Side-chain substitutions in a minibinder against bacterial aspartate kinase

This site on bacterial aspartate kinase presents an exposed β-strand edge amid nonpolar, polar and charged side chains. A binder must replace the water around those backbone groups while accommodating their varied neighbours. All structures and binding changes described here are computed predictions, not measurements.

Target sequence: MTDPQKIETGGLIYKGHISMVGLIGIPTQPGIGGRYFSHLAEADIHVELIVNLFDGDKYDHILVCVDRDNFDATLEITQKIHEMVGSQSIIHDRNVALVCISSLDFEESQVIAGHMFKTLGDNDINILGISSSVSSVTCMIEDKDLDKALFELRQAFIL

Starting binder sequence: MLRRKAVRTYGGREYTLDIVIYLEGVDDDGDATLYVQITIRNNSEPPDPDNDIYQDAQMTKKADDDEDTVFDKVLERIDKVLNRVLR

Predicted complex (target, then binder):
């Protein structure tokens, strides 16, 4: 009989009441991302998470997470920027949550990420977006999956 | 159960931490497991439990640690994590 090995971490951090808005297929030019975030800041919209993906050729993708009370305002600004810069599309989800596993003293977020993705995937929880640093991995999930995600992550990691 | 509030700054923003600690599993050496639950509230926004951030952690309490030492160690760990996560 083989028990799964629990991975030691710095803790589980989570937040509900989040919305996501994404700006997809942004032409790769200096200053476009800065313009988007400047408009959000001018509207006093705090961004909880930024996921920025470079296509490698000619497009970038930006996803932001904001408090749900700011969803409509964020979407309006995102539509304005979409038209201004000629991006390909906008995606959004009003009801998401963020779950994060952090390490304390080493930079092995890849190990944490693999275990986290397997734990969520084995429990039929879709990951909508991922942000990682050298010491933490954050997954964006549907808000309806938050309680199940927390239960399973608490079992899968030594927090 | 041990409980304290602390005010900390992470990423240029002030937060109130509500720190709750449960002690379990005292062994023959007197060491215990601490289960730490933190509610993290951004003081720059109106109070709203829906906007709170939550953290769970486990730590070991040494037999010789008094209550103030326990909270100092817990807060040191919280600071290490949240300075990285709440940038």
């Amino acid at each position: 009989m083989t028990d799964p090995q629990k991975i030691e971490t710095g803790g589980l951090i989570y937040k509900g009441h989040i919305s996501m808005v994404g700006l997809i297929g942004i032409p790769t030019q200096p200053g476009i991302g800065g313009r988007y975030f400047s408009h959000l800041a001018e509207a006093d919209i705090h961004v909880e998470l930024i996921v920025n993906l470079f296509d490698g050729d000619k497009y970038d993708h930006i996803l932001v997470c904001v408090d749900r009370d700011n969803f409509d305002a964020t979407l309006e600004i995102t539509q304005k920027i979409h038209e201004m810069v000629g991006s390909q599309s906008i995606i959004h989800d009003r009801n998401v949550a963020l779950v994060c596993i952090s390490s304390l003293d080493f930079e092995e977020s890849q190990v944490i990420a693999g275990h986290m993705f397997k734990t969520l995937g084995d429990n039929d929880i879709n990951i909508l977006g991922i942000s990682s640093s050298v010491s933490s991995v954050t997954c964006m999930i549907e808000d309806k999956d938050l309680d199940k995600a927390l239960f399973e992550l608490r079992q899968a990691f030594i927090l | 159960m041990l409980r304290r509030k602390a005010v900390r700054t992470y990423g240029g923003r002030e937060y109130t931490l509500d720190i709750v600690i449960y002690l379990e599993g005292v062994d023959d050496d007197g060491d215990a497991t601490l289960y730490v639950q933190i509610t993290i509230r951004n003081n720059s926004e109106p109070p709203d439990p829906d906007n709170d951030i939550y953290q769970d952690a486990q730590m070991t309490k040494k037999a010789d640690d008094d209550e103030d030492t326990v909270f100092d160690k817990v807060l040191e760990r919280i600071d290490k994590v949240l300075n990285r996560v709440l940038r």

The 87-residue binder pairs its fourth strand with the target backbone at Leu12, Tyr14 and Leu159. Its helix lies against target Gly10, Cys100, Leu104 and Ser135. Each candidate is built on, and compared with, the running best, initially the starting design.

Gln55Phe, in the binder's fourth strand, ranks far higher and becomes the running best. Glutamine rests against target Ile13, whereas phenylalanine covers both Ile13 and Gly11. A flat, nonpolar ring plausibly suits the surface left open by glycine's lack of a side chain.

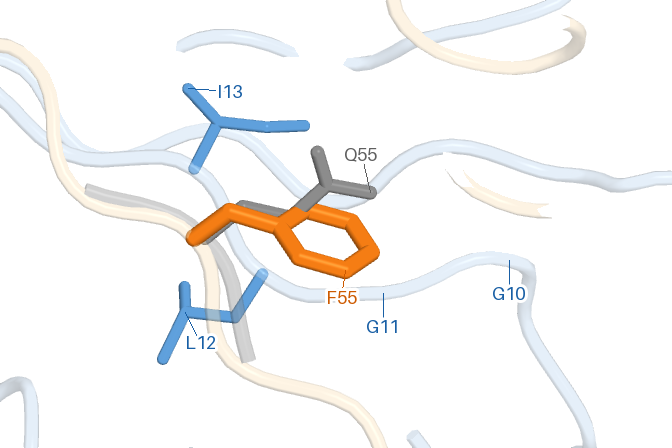
Gln55Phe beside target Gly11 and Ile13, with the old side chain gray, the new one orange and target residues blue. In every panel, a dashed line is a polar contact in that particular model; some don't hold up in repeat predictions, and the text doesn't count them.

Asp56Glu/Arg77Thr ranks lower. On the strand, Glu56 keeps the backbone hydrogen bond to target Leu12 and the salt bridge to Arg154, and adds contact with Tyr14. On the helix, Thr77 gives up arginine's hydrogen bond to the target Gly10 backbone and its contact with Leu104, while binder Val81 also leaves Gly10. The helix losses may dominate, although the substitutions are not separated.

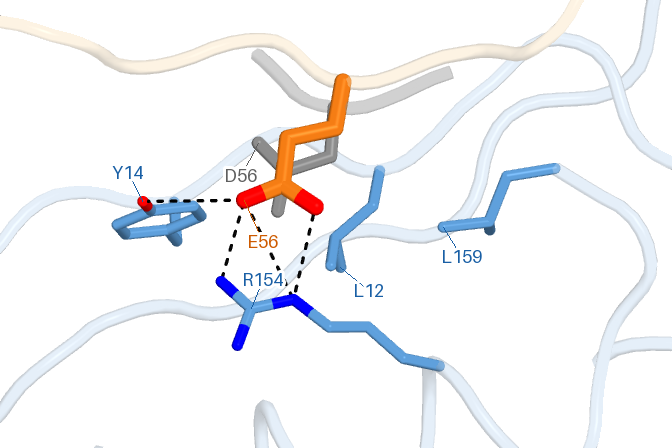
Asp56Glu with target Leu12, Tyr14 and Arg154.

Asp56Ser/Gln58Phe is predicted to bind far more weakly. Both strand positions retain their backbone pairing, and Phe58 gains contact with target Leu159, but serine cannot form the salt bridge to target Arg154. Losing that charge pair is a plausible cause, though the added ring may contribute.

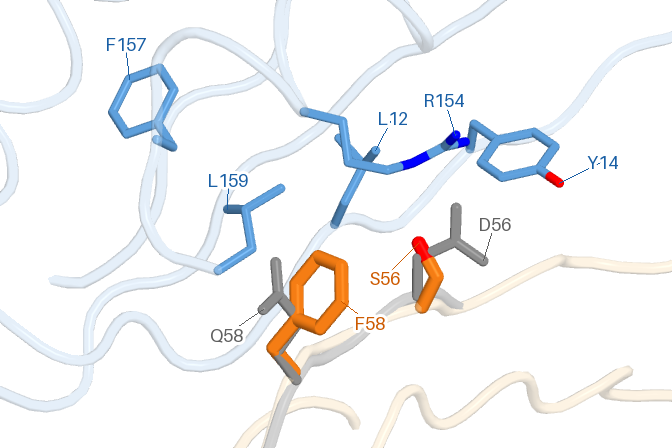
Asp56Ser/Gln58Phe with target Leu12, Arg154 and Leu159.

Arg77Val ranks far lower. Arginine reaches from the helix to target Gly10 and Leu104, whereas the valine candidate cannot be placed reliably on the target, so its contacts are unknown. Valine, like threonine, presumably lacks the reach to replace this long hydrogen-bond donor.

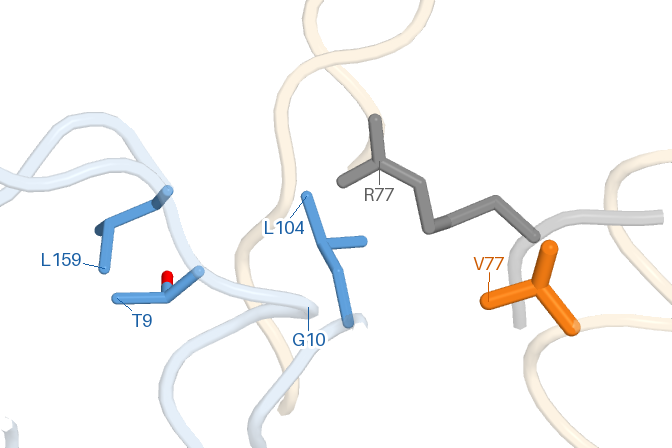
Arg77Val with target Gly10, Leu104 and Leu159.

With Val81Ser, also in the helix, predicted binding weakens. Valine nestles among target Gly10, Ile13 and Ser102, while serine hydrogen-bonds to Ser102 and the Gly10 backbone. These bonds apparently do not repay the lost nonpolar packing and the cost of taking a hydroxyl out of water.

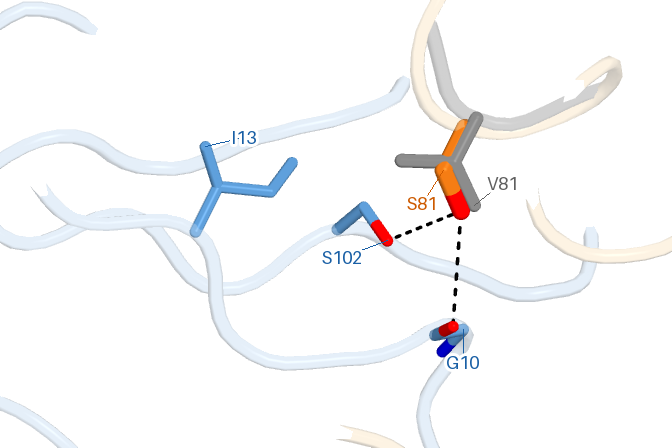
Val81Ser among target Gly10, Ile13 and Ser102.

Val81Tyr ranks far lower. Of valine's target neighbours, tyrosine keeps only Ile13, and binder Arg84 loses its hydrogen bond to the target Ser103 backbone. The ring is probably too large for the space beneath the helix.

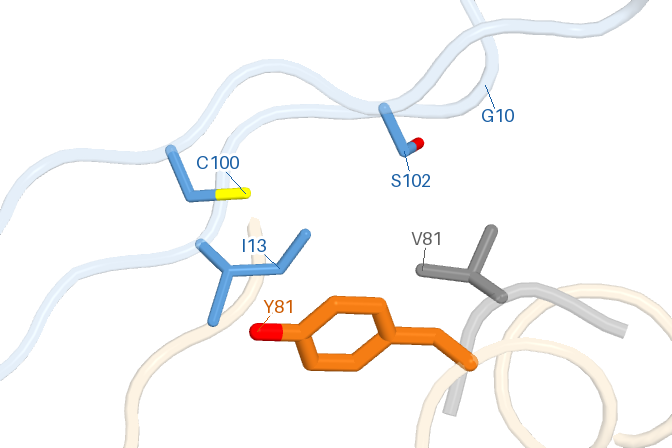
Val81Tyr among target Gly10, Ile13, Cys100 and Ser102.

Asn51Lys/Asp65Glu is predicted to bind more tightly, and both loop substitutions are carried forward. Asn51 only grazes target Lys15 and Asp67, but Lys51 lies against His17 and forms salt bridges with Asp67 and Asp69. A like-charge approach between binder Asp48 and target Asp69 also disappears. Position 65 makes no lasting contact in either form, so charge pairing at 51 is the likelier explanation.

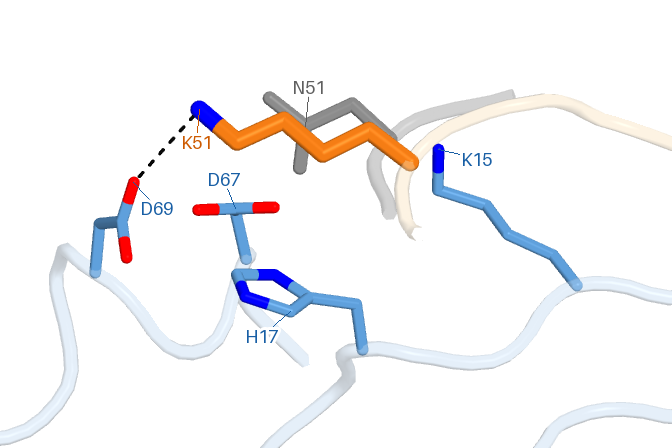
Asn51Lys near target His17, Asp67 and Asp69.

Arg13Ala/Lys51Glu ranks lower. Ala13, in the binder's second strand, loses only a marginal contact with target His46. Glu51 replaces the salt bridges with a negative charge beside target Asp67 and Asp69, and binder Asp48 again approaches Asp69, suggesting electrostatic repulsion.

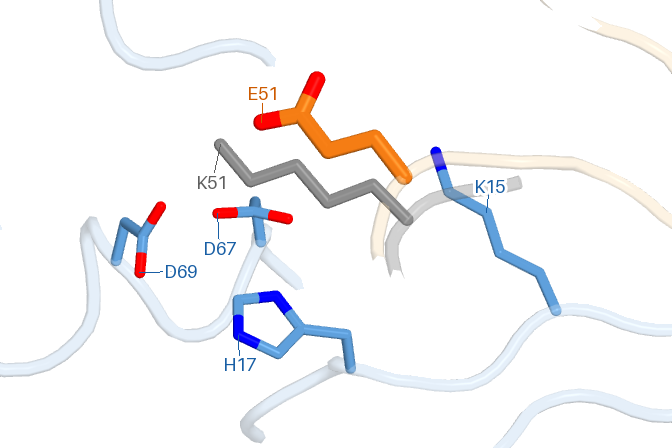
Lys51Glu near target His17, Asp67 and Asp69.

For Lys51Gly/Arg84Lys, the prediction is weaker binding. Gly51 makes a backbone hydrogen bond to target Lys15 but offers the aspartates no countercharge. On the helix, Lys84 stays against target Ser135 while losing arginine's bond to Ser103. Either loss could matter on this evidence.

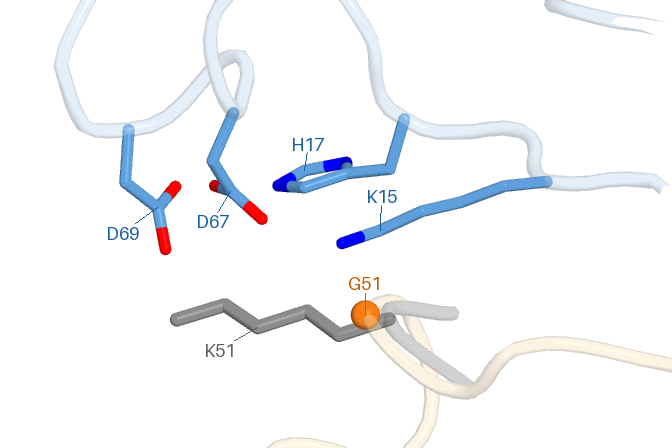
Lys51Gly near target Lys15, Asp67 and Asp69.

Lys51Glu/Tyr54Leu ranks far lower. Glu51 again faces the target aspartates. Leu54 preserves tyrosine's backbone pairing and contact with target Tyr14, but neighbouring binder Ile53 parts from target Lys15. The drop exceeds that of the earlier Glu51 candidate, hinting that leucine replaces the aromatic ring poorly.

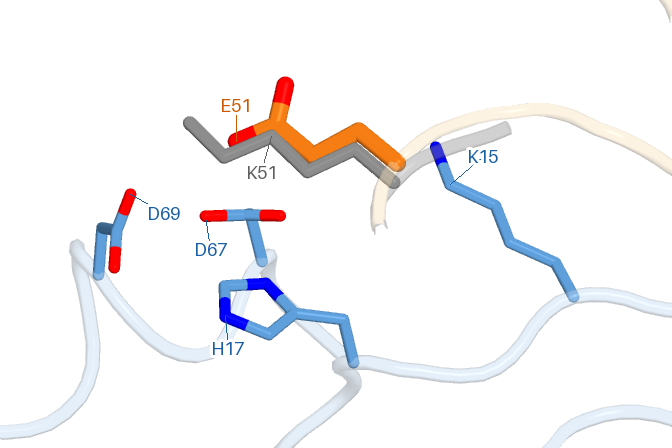
Lys51Glu with target Lys15, His17, Asp67 and Asp69.

Arg13Tyr/Gln58Trp is expected to bind more weakly. Tyr13 loses the glancing contact with target His46. Trp58 keeps the backbone pairing with target Leu159 and adds packing there, while binder Arg77 no longer rests against target Gly10. The bulky indole may disturb its surroundings, but its effect is not isolated.

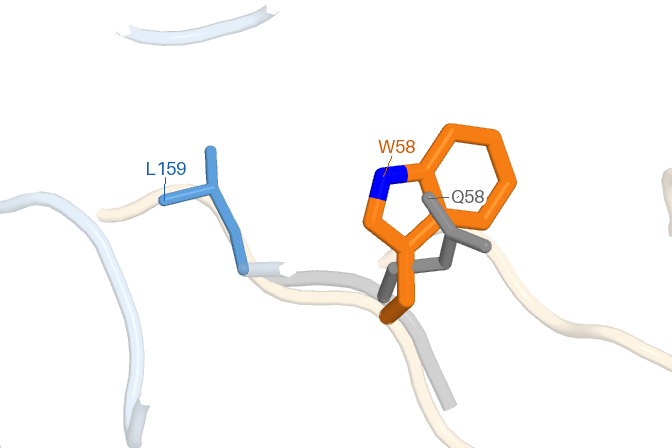
Gln58Trp beside target Leu159.

Ala57His/Arg84Met leaves the ranking essentially unchanged and is not kept. Where alanine only brushes target Gly10, Gly11 and Leu159 from the strand, histidine presses against them and hydrogen-bonds to the Gly10 and Leu159 backbones. Met84 retains contact with target Ser135 but loses the bond to Ser103. Gains and losses may cancel, or each may be small.

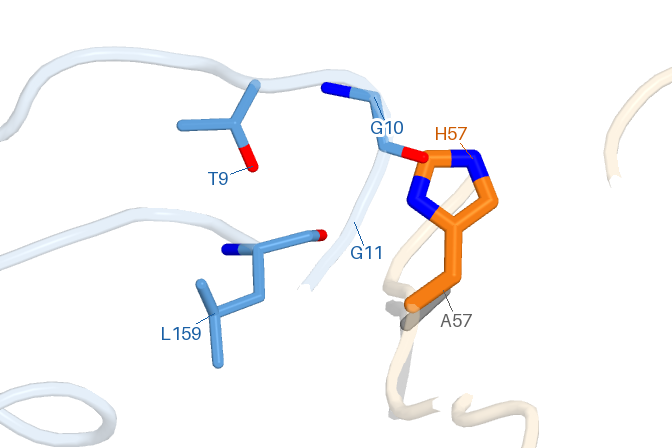
Ala57His with target Gly10, Gly11 and Leu159.

Phe55Trp ranks lower. Tryptophan covers target Gly11 as phenylalanine does and adds a hydrogen bond to the Gly10 backbone, while binder Arg77 gains one to target Thr9. These contacts do not explain the decline, though the larger ring may fit less comfortably.

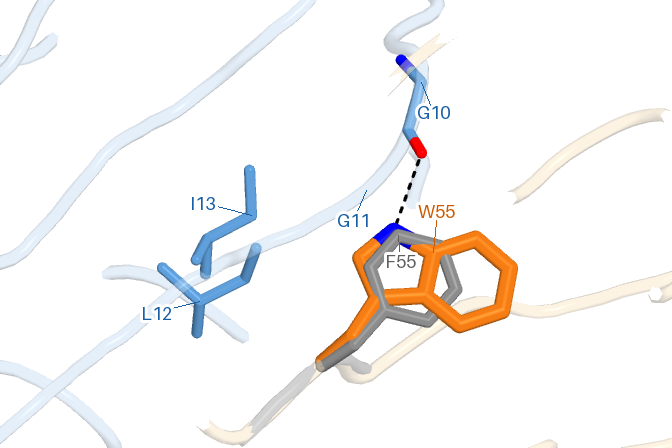
Phe55Trp beside target Gly10, Gly11 and Ile13.

Arg84Lys alone ranks about level with the running best and is not adopted. Contact with target Ser135 persists, and the lost bond to Ser103 appears dispensable. This points to Lys51Gly as the costly member of the earlier pair.

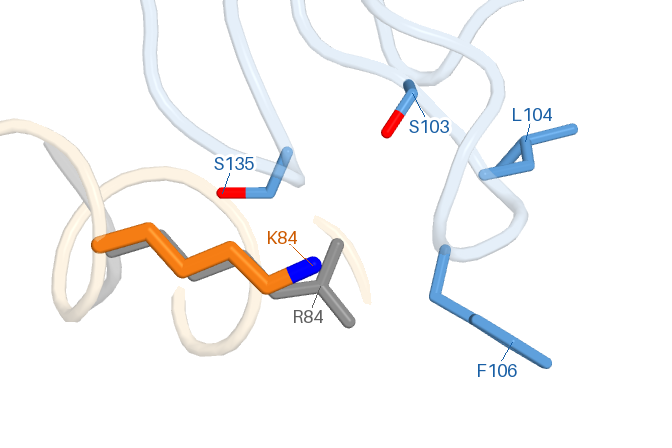
Arg84Lys with target Ser103, Leu104 and Ser135.

Ile40Leu/Thr60Lys ranks higher and becomes the running best. Neither position, in the third and fourth strands respectively, engages the target consistently before or after. Elsewhere, binder Phe55 regains contact with target Ile13, and binder Gln58 adds packing and a hydrogen bond to target Leu159, while binder Val81 loses target Ile13 and Ser102. An indirect adjustment of the sheet is possible, but neither substitution can be credited alone.

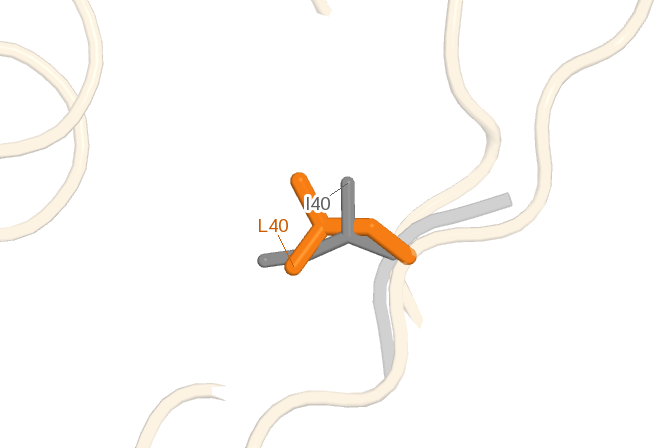
Ile40Leu in the binder, with no target residue close enough to be drawn.

Tyr54Phe makes little difference to predicted binding and is not retained. Phenylalanine keeps both the backbone pairing and the packing with target Tyr14, suggesting that the binder's hydroxyl contributes little.

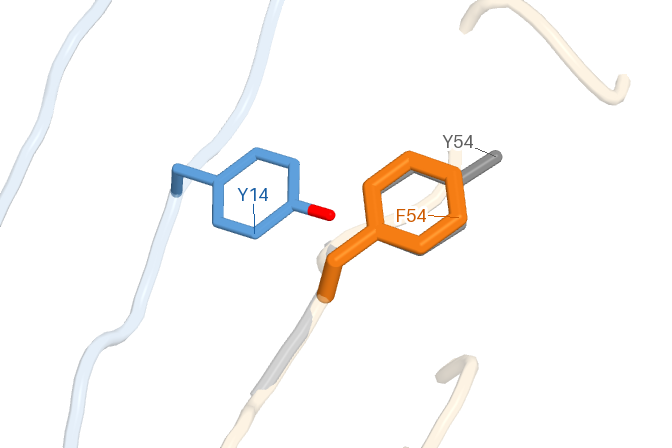
Tyr54Phe beside target Tyr14.

Arg84Lys, now made on the updated running best, ranks about the same and is set aside. Lysine trades arginine's contacts with target Ser103 and Ser135 for a hydrogen bond to the Leu104 backbone, apparently an even exchange.

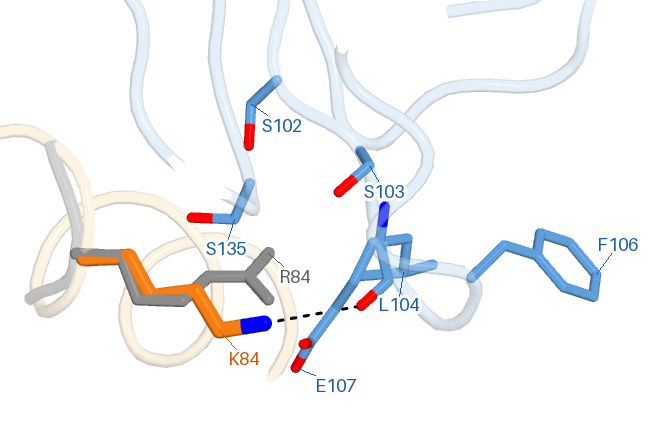
Arg84Lys with target Ser103, Leu104, Phe106 and Ser135.

The overall best design carries Ile40Leu/Asn51Lys/Gln55Phe/Thr60Lys/Asp65Glu. It ranks far higher than the starting design, and its interface is predicted with confidence.

Final binder sequence: MLRRKAVRTYGGREYTLDIVIYLEGVDDDGDATLYVQITLRNNSEPPDPDKDIYFDAQMKKKADEDEDTVFDKVLERIDKVLNRVLR

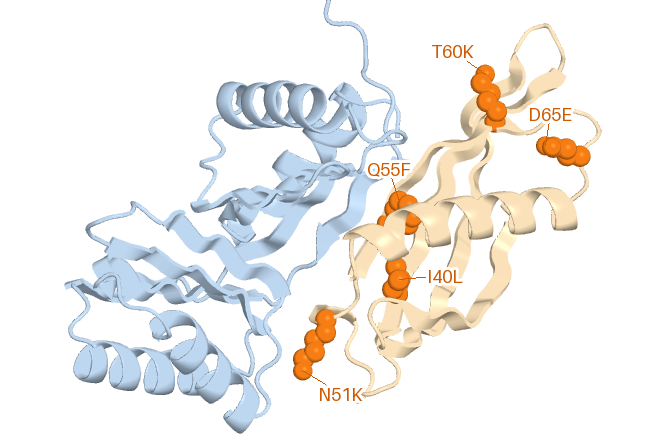
The final complex, with the target pale blue, the binder pale orange and side chains that differ from the start as orange spheres.

The predictions favor a binder whose strand pairs with target Tyr14, Leu12 and Leu159 through positions 54, 56 and 58. The clearest side-chain gain is phenylalanine at 55, over target Gly11 and Ile13. Either tyrosine or phenylalanine serves at 54. Paired substitutions suggest lysine at 51 for target Asp67 and Asp69, an acidic residue at 56 for target Arg154, and glutamine rather than a large aromatic at 58. On the helix, the preference is for a long hydrogen-bond donor, arginine, at 77 and a compact nonpolar residue, valine, at 81, whereas 84 is more tolerant. Binder Leu40 and Lys60 are favored as a pair despite making no direct contact.

The predictions disfavor negative charge or glycine at 51, tryptophan at 55, short side chains at 77, and polar or bulky ones at 81. Extra modelled hydrogen bonds are not enough to raise a candidate's rank, and matching the size and charge of each part of the site appears to matter more.